# Tuning a nanobody against a DUF6438 domain

The target is a DUF6438 domain-containing protein from Allomuricauda flava, possibly just one domain of it.

Target sequence: MIMTLVLFSCRTNEKVMGQEMANETLVSYSKGPCLGGRCPVYRLEVYVNGTYYLKKSKGAYSQRELEGKLSDDELKVLNQVLASIPSEVAPFKRIRDVPVTGLTYQGKKHRYHASRIEGPLHTINSRMEELVSTIHAR

Starting nanobody: QVQLVESGGGLVQAGGSLRLSCAASGSLSGIFSIGWYRQAPGKERELVAAIAVEDGDTYYADSVKGRFTISRDNAKNTVYLQMNSLKPEDTAVYYCAASDQELVKEYWGQGTQVTVSS

In silico complex, binder last:
């Protein structure tokens, strides 16, 4: 018997390794609101196995929830870019009426303004914006 | 869940002042902003002013800049709209509203009437 009584879910081995990897977050990327309501607001979750969830809100975009899976090439490029992220989280000072971008990788949350970053974080941010645009166009 | 109760509306002469209050109860966890909207008869509801919960940053519609001031009293968990130099075109029902960080959930008060007579 390959299923223990602990699982009781009766749906064929739902706690297997693949489900745990599918639920493990690789990167979380978010764009916060503006007080005037003119900024795009969304959150993209990408999981280790390349599946994703994108939630867009009111503003420039209609409210939508999109799910799918990155191609192997997309996931490979994303992993390569993420490997360059600074291991230390820089201090963040919010600028009035500028949206806050959030990027969480390996349990560390980076908060920044996309117009004010450089180096590896800028590269990662550009990749995430490209992914969101590509996912939205599908 | 947030509950919002407005007060302070009424009748005022042009050039006069009113102060609206929005008492918030419940948790502000996850709330991005609290703001004031208004709706005149036959018009769409419009954002008048908003204040960010995290840092107190403010926004004003062009039609009210310099005349209206939004502020927050954290001790009373209350947001105020000070309306000075009132004009007849400010006549509307004013609503307090709170929005979450993702702009998915909005919480609304019942509204308070402001009438500005010449």
């Amino acid at each position: 018997m390959i299923m223990t009584l602990v699982l009781f879910s009766c749906r064929t081995n739902e706690k297997v390794m693949g489900q745990e990897m599918a639920n493990e977050t690789l990167v979380s990327y978010s764009k916060g609101p503006c007080l005037g309501g003119r900024c795009p607001v969304y959150r993209l979750e990408v999981y280790v196995n390349g599946t994703y969830y994108l939630k867009k809100s009111k503003g420039a975009y209609s409210q939508r929830e999109l799910e799918g899976k990155l191609s192997d090439d997309e996931l490979k490029v994303l992993n390569q870019v993420l490997a360059s992220i600074p291991s230390e989280v820089a201090p963040f000072k919010r600028i009035r009426d500028v949206p806050v971008t959030g990027l969480t990788y390996q349990g560390k949350k980076h908060r920044y303004h996309a117009s004010r970053i450089e180096g590896p974080l800028h590269t990662i941010n550009s990749r995430m914006e490209e992914l969101v645009s590509t996912i939205h166009a599908r | 869940q947030v509950q919002l109760v407005e007060s302070g509306g009424g009748l005022v002469q042009a050039g006069g002042s009113l102060r609206l209050s929005c008492a918030a109860s419940g948790s502000l966890s996850g709330i991005f902003s609290i703001g004031w909207y208004r709706q005149a008869p036959g018009k769409e509801r419009e954002l008048v002013a908003a204040i960010a919960v995290e840092d107190g940053d403010t926004y004003y519609a062009d039609s009210v800049k310099g005349r209206f001031t939004i502020s927050r009293d954290n001790a009373k968990n209350t947001v105020y709209l000070q309306m000075n130099s009132l004009k007849p075109e400010d006549t509307a029902v004013y609503y307090c509203a709170a929005s979450d960080q993702e702009l998915v959930k909005e919480y609304w008060g019942q509204g308070t009437q402001v009438t500005v007579s010449s």

The site combines a loop carrying target P33, C34, L35 and G36, neighbouring strands, and a basic stretch around target R94 and R96. Initially, binder F32, A52 and Y59 lie against the loop, while acidic residues in CDR2 and CDR3 pair with target arginines. Numbering is sequential along each chain, with no antibody scheme.

Nothing here was measured: all structures and binding outcomes are computational predictions. Each variant mutates the binder and is compared with the parent, the best design so far.

## The CDRs around the target's L35 loop

Q: What happens when D57T in CDR2 is combined with S99V and E106V in CDR3?

A: The variant ranks better and becomes the parent. T57 gives up the aspartate's salt bridges to target R94 and R96, but still touches L35 and hydrogen-bonds to R96. V99 and V106 reach target P33 and A60, where their predecessors had no lasting contact. Added nonpolar contact may help, but the pose and other salt bridges also shift, so no single mutation earns the credit.

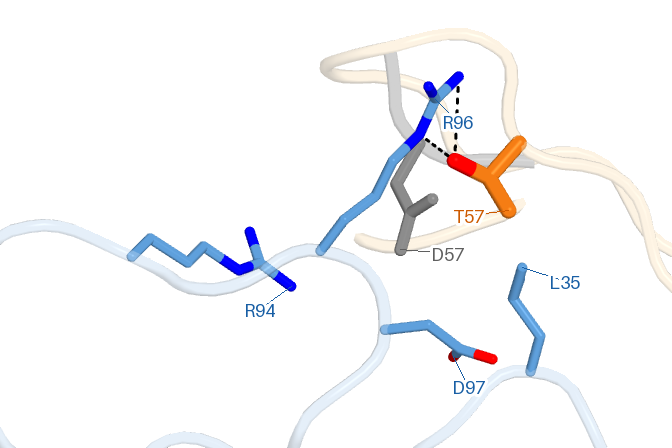
D57T near target L35, R94, R96 and D97, with the old side chain gray, the new one orange and target residues blue. These views use one predicted model apiece and draw its polar contacts as dashes; the text goes by what most predictions agree on, which may be fewer bonds.

Q: What if T57G removes that side chain?

A: The ranking is about the same, so T57 stays. Glycine only grazes target L35 and R96, suggesting that threonine's packing and hydrogen bond contribute little.

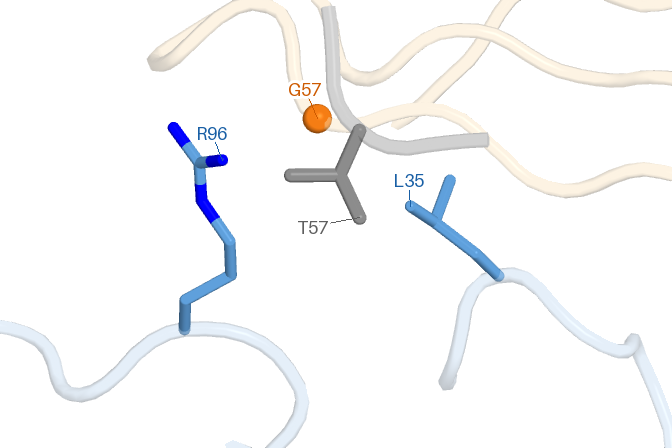
T57G beside target L35 and R96.

Q: How does F32P in CDR1 fare?

A: It ranks far worse. Phenylalanine covers target P33, C34 and L35, whereas the proline variant cannot be placed reliably. Proline removes the aromatic ring and constrains the backbone, and either could matter.

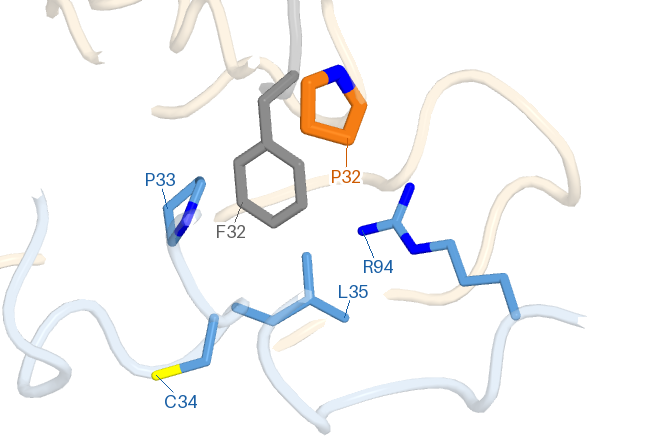
F32P near target P33, C34, L35 and R94.

Q: What does an acid at position 57 do, with T57E?

A: Little changes in the ranking. Glutamate lies against target L35 and R96, and binder A50 gains contact with L35, but the new charge sits near the similarly negative target D97. These effects may cancel.

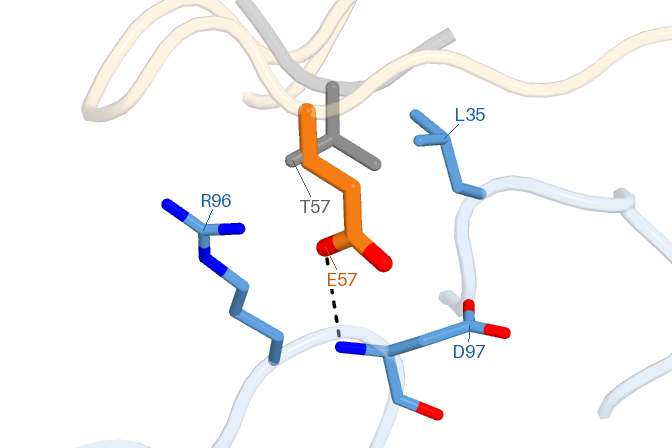
T57E among target L35, R96 and D97.

Q: What about I51M, T58I and K105R together?

A: They rank about level with the parent and are not kept. Binder positions 51 and 58 skim target L35 before and after. K105 brushes target Q63, while R105 approaches the positive target K55. Binder E102 loses its salt bridge to target K109, with no clear net cost.

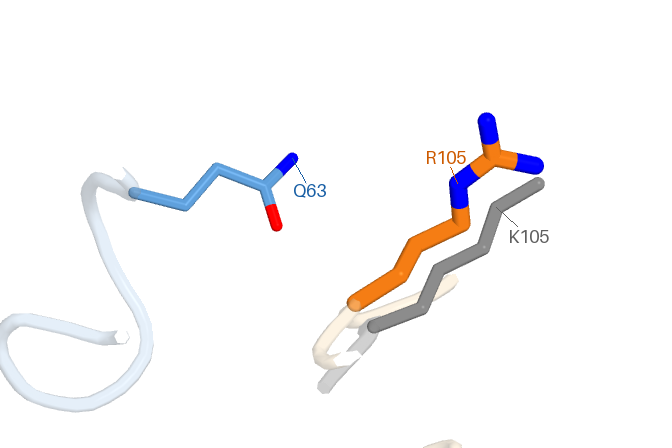
K105R beside target Q63.

Q: How does the interface respond to S33R in CDR1?

A: The result ranks far worse, with no trustworthy pose. Serine makes only slight contact with target L35, so lost contacts explain little. A long, charged side chain may not fit so near the loop.

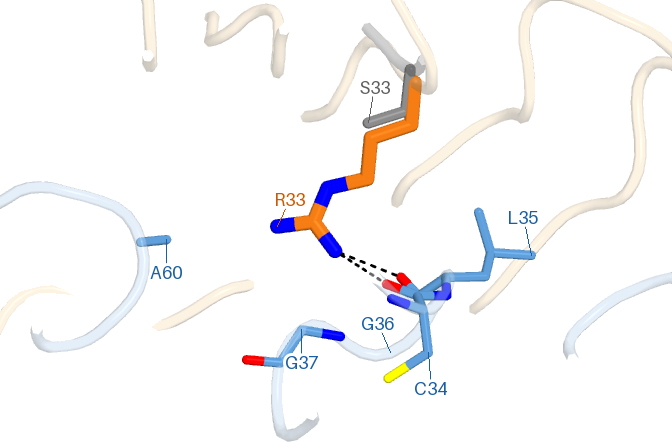
S33R near target C34, L35, G36, G37 and A60.

Q: And S33P with A52Q and Y59F?

A: This combination ranks far worse, and its placement is uncertain. In the parent, all three positions border target L35, with Y59 also reaching G36. Backbone restriction, extra bulk or the missing hydroxyl could be responsible; this variant cannot separate them.

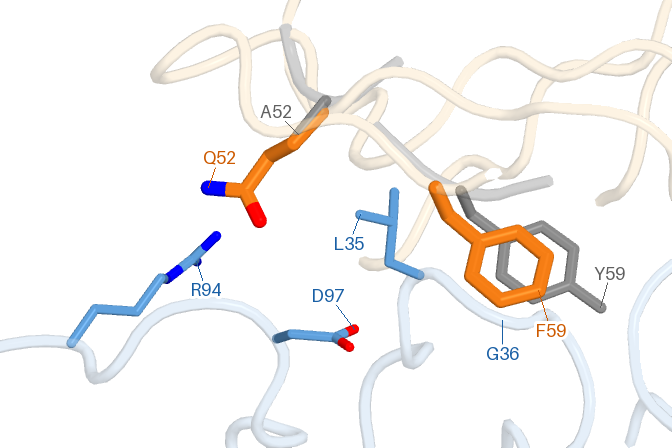
Y59F and A52Q near target L35, G36, R94 and D97.

## The target's strands and neighbouring loops

Q: What does V104D do in CDR3?

A: It ranks worse. Valine nestles against target V41, Y42, K55, K56 and S57, and its backbone hydrogen-bonds to Q63. Aspartate merely brushes R43 and K55. Despite the positive charges nearby, this spot appears to favor nonpolar packing.

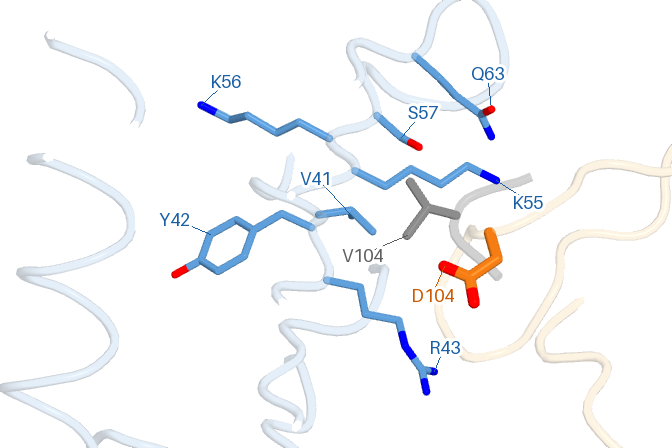
V104D among target V41, Y42, R43, K55, K56, S57 and Q63.

Q: Does T58S in CDR2 make a difference?

A: The ranking is essentially unchanged. Both residues have only glancing contact with target L35, so threonine's methyl group seems dispensable.

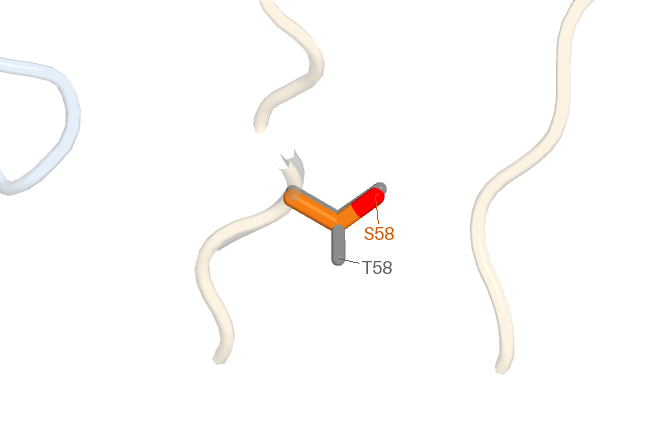
T58S, with no target residue close enough to draw.

Q: What follows from E54Y, Y59N and E102Y together?

A: The variant ranks far worse and has no dependable pose. It removes the acids that pair binder E54 with target R94 and binder E102 with target R43 and K109, plus the ring against L35 and G36. Any of these losses could contribute.

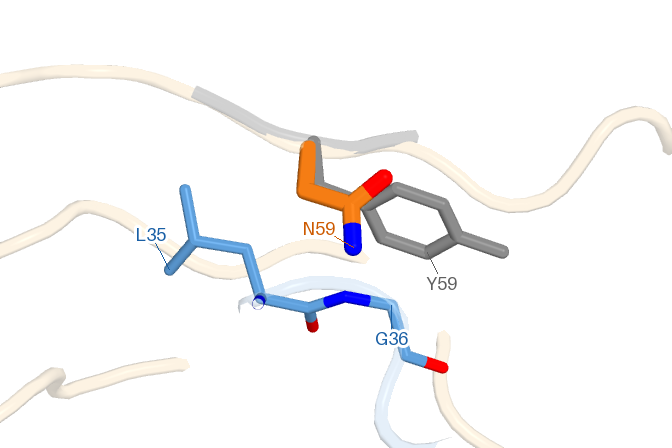
Y59N near target L35 and G36, with the variant laid onto the parent's pose.

Q: How does a larger nonpolar residue fare, with V104W?

A: Worse than the parent is where it ranks. Tryptophan keeps target V41 and the backbone bond to Q63 and reaches R43, but loses Y42, K55, K56 and S57. Binder V99 also leaves target P33. Together with V104D, this suggests that compact shape matters as well as nonpolar character.

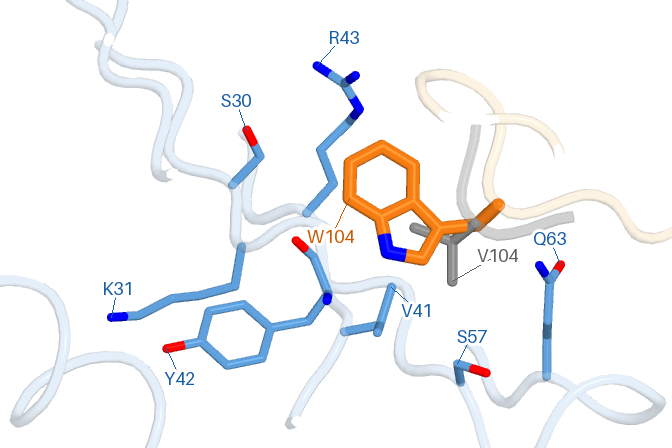
V104W near target V41, Y42, R43, S57 and Q63.

Q: What about the same substitution two positions along, V106W?

A: This one ranks better and is carried forward. Valine touches only target A60, while tryptophan spreads across S57, G59 and A60. These small residues probably leave an open surface for a broad ring.

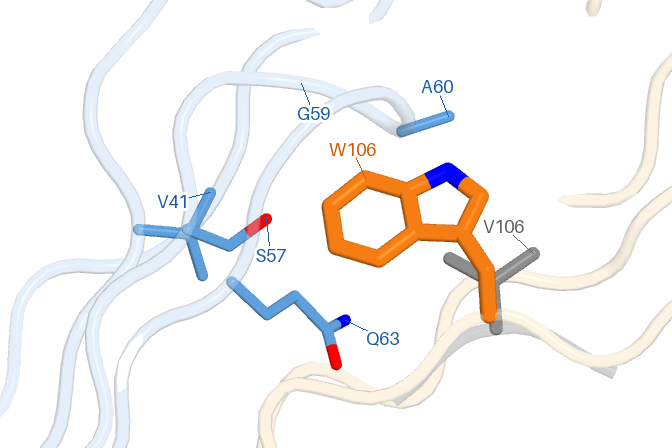
V106W near target V41, S57, G59, A60 and Q63.

## The surface from target P33 to R94

Q: What does Y59V do in CDR2?

A: It ranks far worse. Valine keeps target L35 but loses G36, whose exposed backbone may suit a flat ring. Elsewhere, binder Y37 leaves target A60, and W106 trades packing against target S57 for hydrogen bonds to S57 and the G59 backbone.

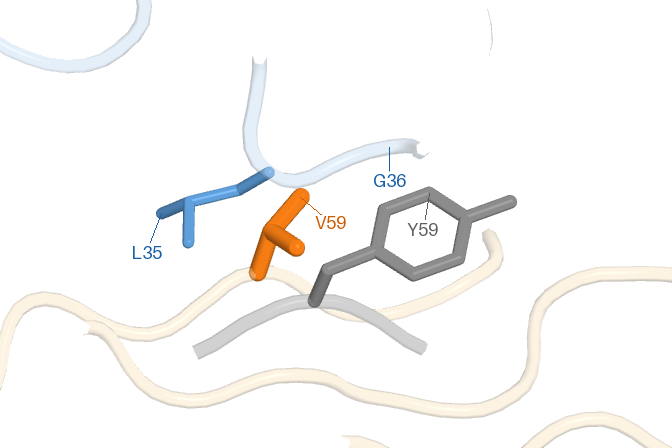
Y59V beside target L35 and G36.

Q: What if E54D shortens an acid in CDR2?

A: The ranking is worse. Both acids form a salt bridge with target R94, so the contacts do not explain the drop. Glutamate's longer reach may allow better geometry.

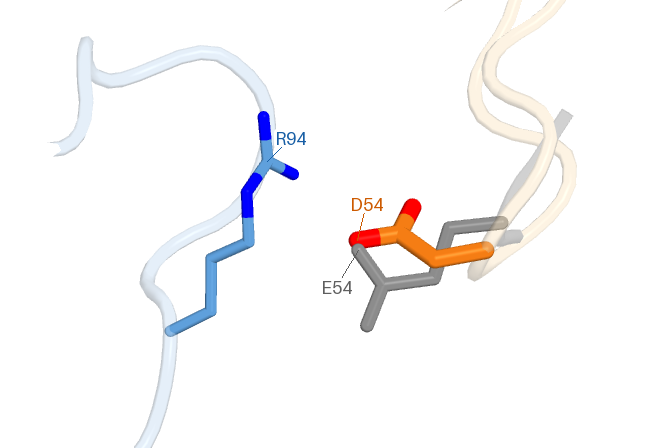
E54D beside target R94.

Q: And if D100E lengthens one in CDR3?

A: The variant ranks better and is the new parent. Aspartate has no persistent target contact, and glutamate only grazes target P33. Neighbouring binder Q101 gains a hydrogen bond to target R94, so the benefit may be indirect.

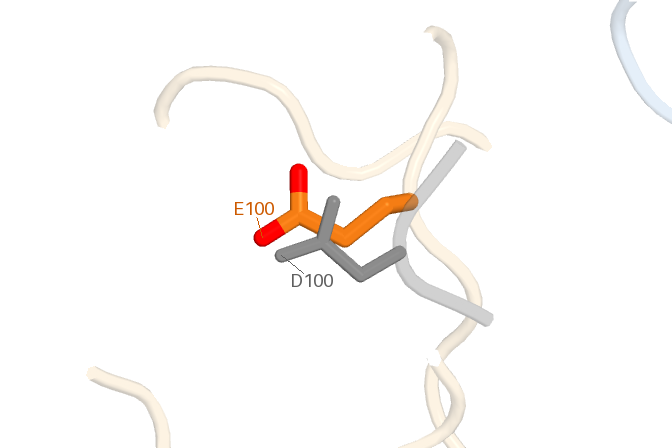
D100E, with no target residue near enough to show.

Q: How does a bigger ring fare in CDR1, with F32W?

A: It ranks far worse. Tryptophan still covers target P33, C34 and L35. Binder D55 gains a salt bridge to target R96 and Q101 reaches P33, while E54 loses packing against R94. These changes do not explain so large a fall, though with F32P they suggest a close fit to phenylalanine.

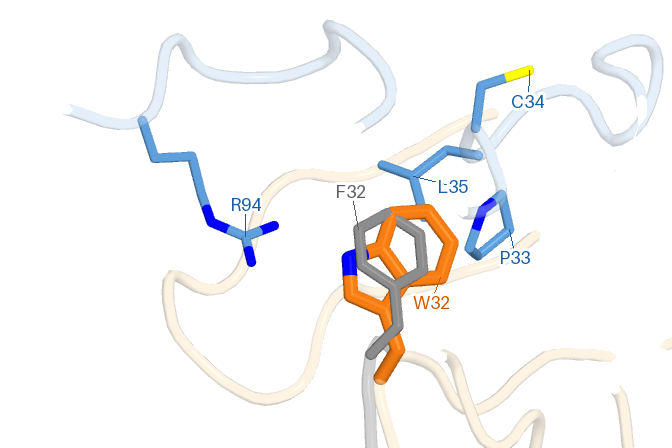
F32W near target P33, C34, L35 and R94.

Q: What does Y59R bring?

A: It ranks worse. Arginine preserves the contacts with target L35 and G36 and adds a salt bridge to D97. Binder V104 gains packing, but binder R45 loses target Y61 and W106 loses target S57. A new charge pair apparently cannot replace the ring.

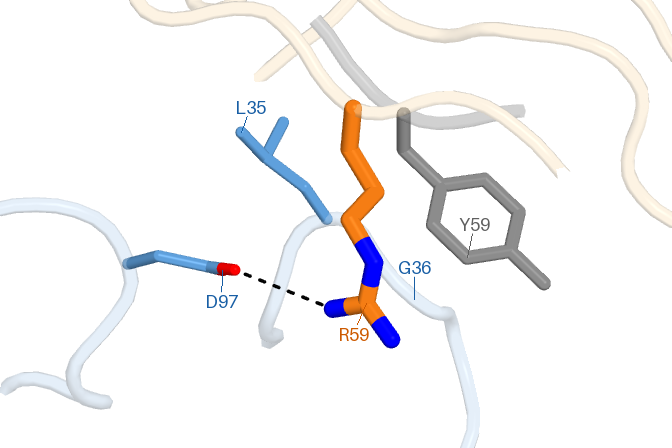
Y59R near target L35, G36 and D97.

Q: What if Y59A trims that position to a methyl group?

A: This ranks worse too. Alanine touches target L35 but not G36, and target R94 gains packing from binder F32 while losing it from E54. Every replacement tried alone falls behind tyrosine, suggesting that its shape matters, although the contacts do not show why valine costs most.

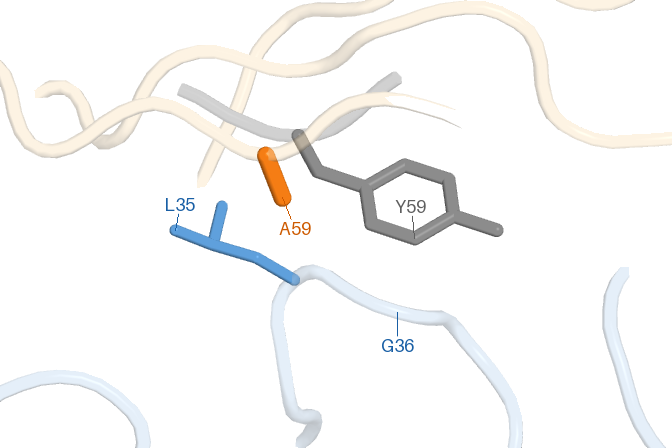
Y59A beside target L35 and G36.

## What this target wants

The best design carries D57T, S99V, D100E and E106W, the last reached by way of valine. It ranks far better than the start, and its predicted interface is moderately confident.

Final nanobody: QVQLVESGGGLVQAGGSLRLSCAASGSLSGIFSIGWYRQAPGKERELVAAIAVEDGTTYYADSVKGRFTISRDNAKNTVYLQMNSLKPEDTAVYYCAAVEQELVKWYWGQGTQVTVSS

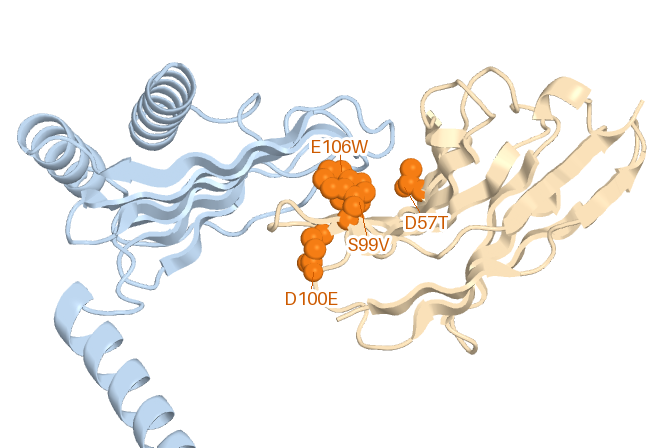
The final complex, with the target pale blue, the binder pale orange and side chains that differ from the start as orange spheres.

The predictions favor closely fitted side chains around the target's P33 to G36 loop: phenylalanine at binder position 32 and tyrosine at 59, with small residues retained at 33 and 52. In CDR3 they favor compact valine at 104 against the strands and broad tryptophan at 106 over target S57, G59 and A60. Binder V99 also meets target P33, though its contribution is never isolated.

Glutamate is preferred to aspartate at binder 54, which pairs with target R94, and at 100, where it may act indirectly. Binder E102 pairs with target K109 and R111 in the final model, but is never tested alone. Binder positions 57 and 58 appear tolerant.

The predictions argue against proline or tryptophan at binder 32, arginine at 33, losing the ring at 59, and an acid or a bulky ring at 104. Here, an extra salt bridge does not by itself improve predicted binding.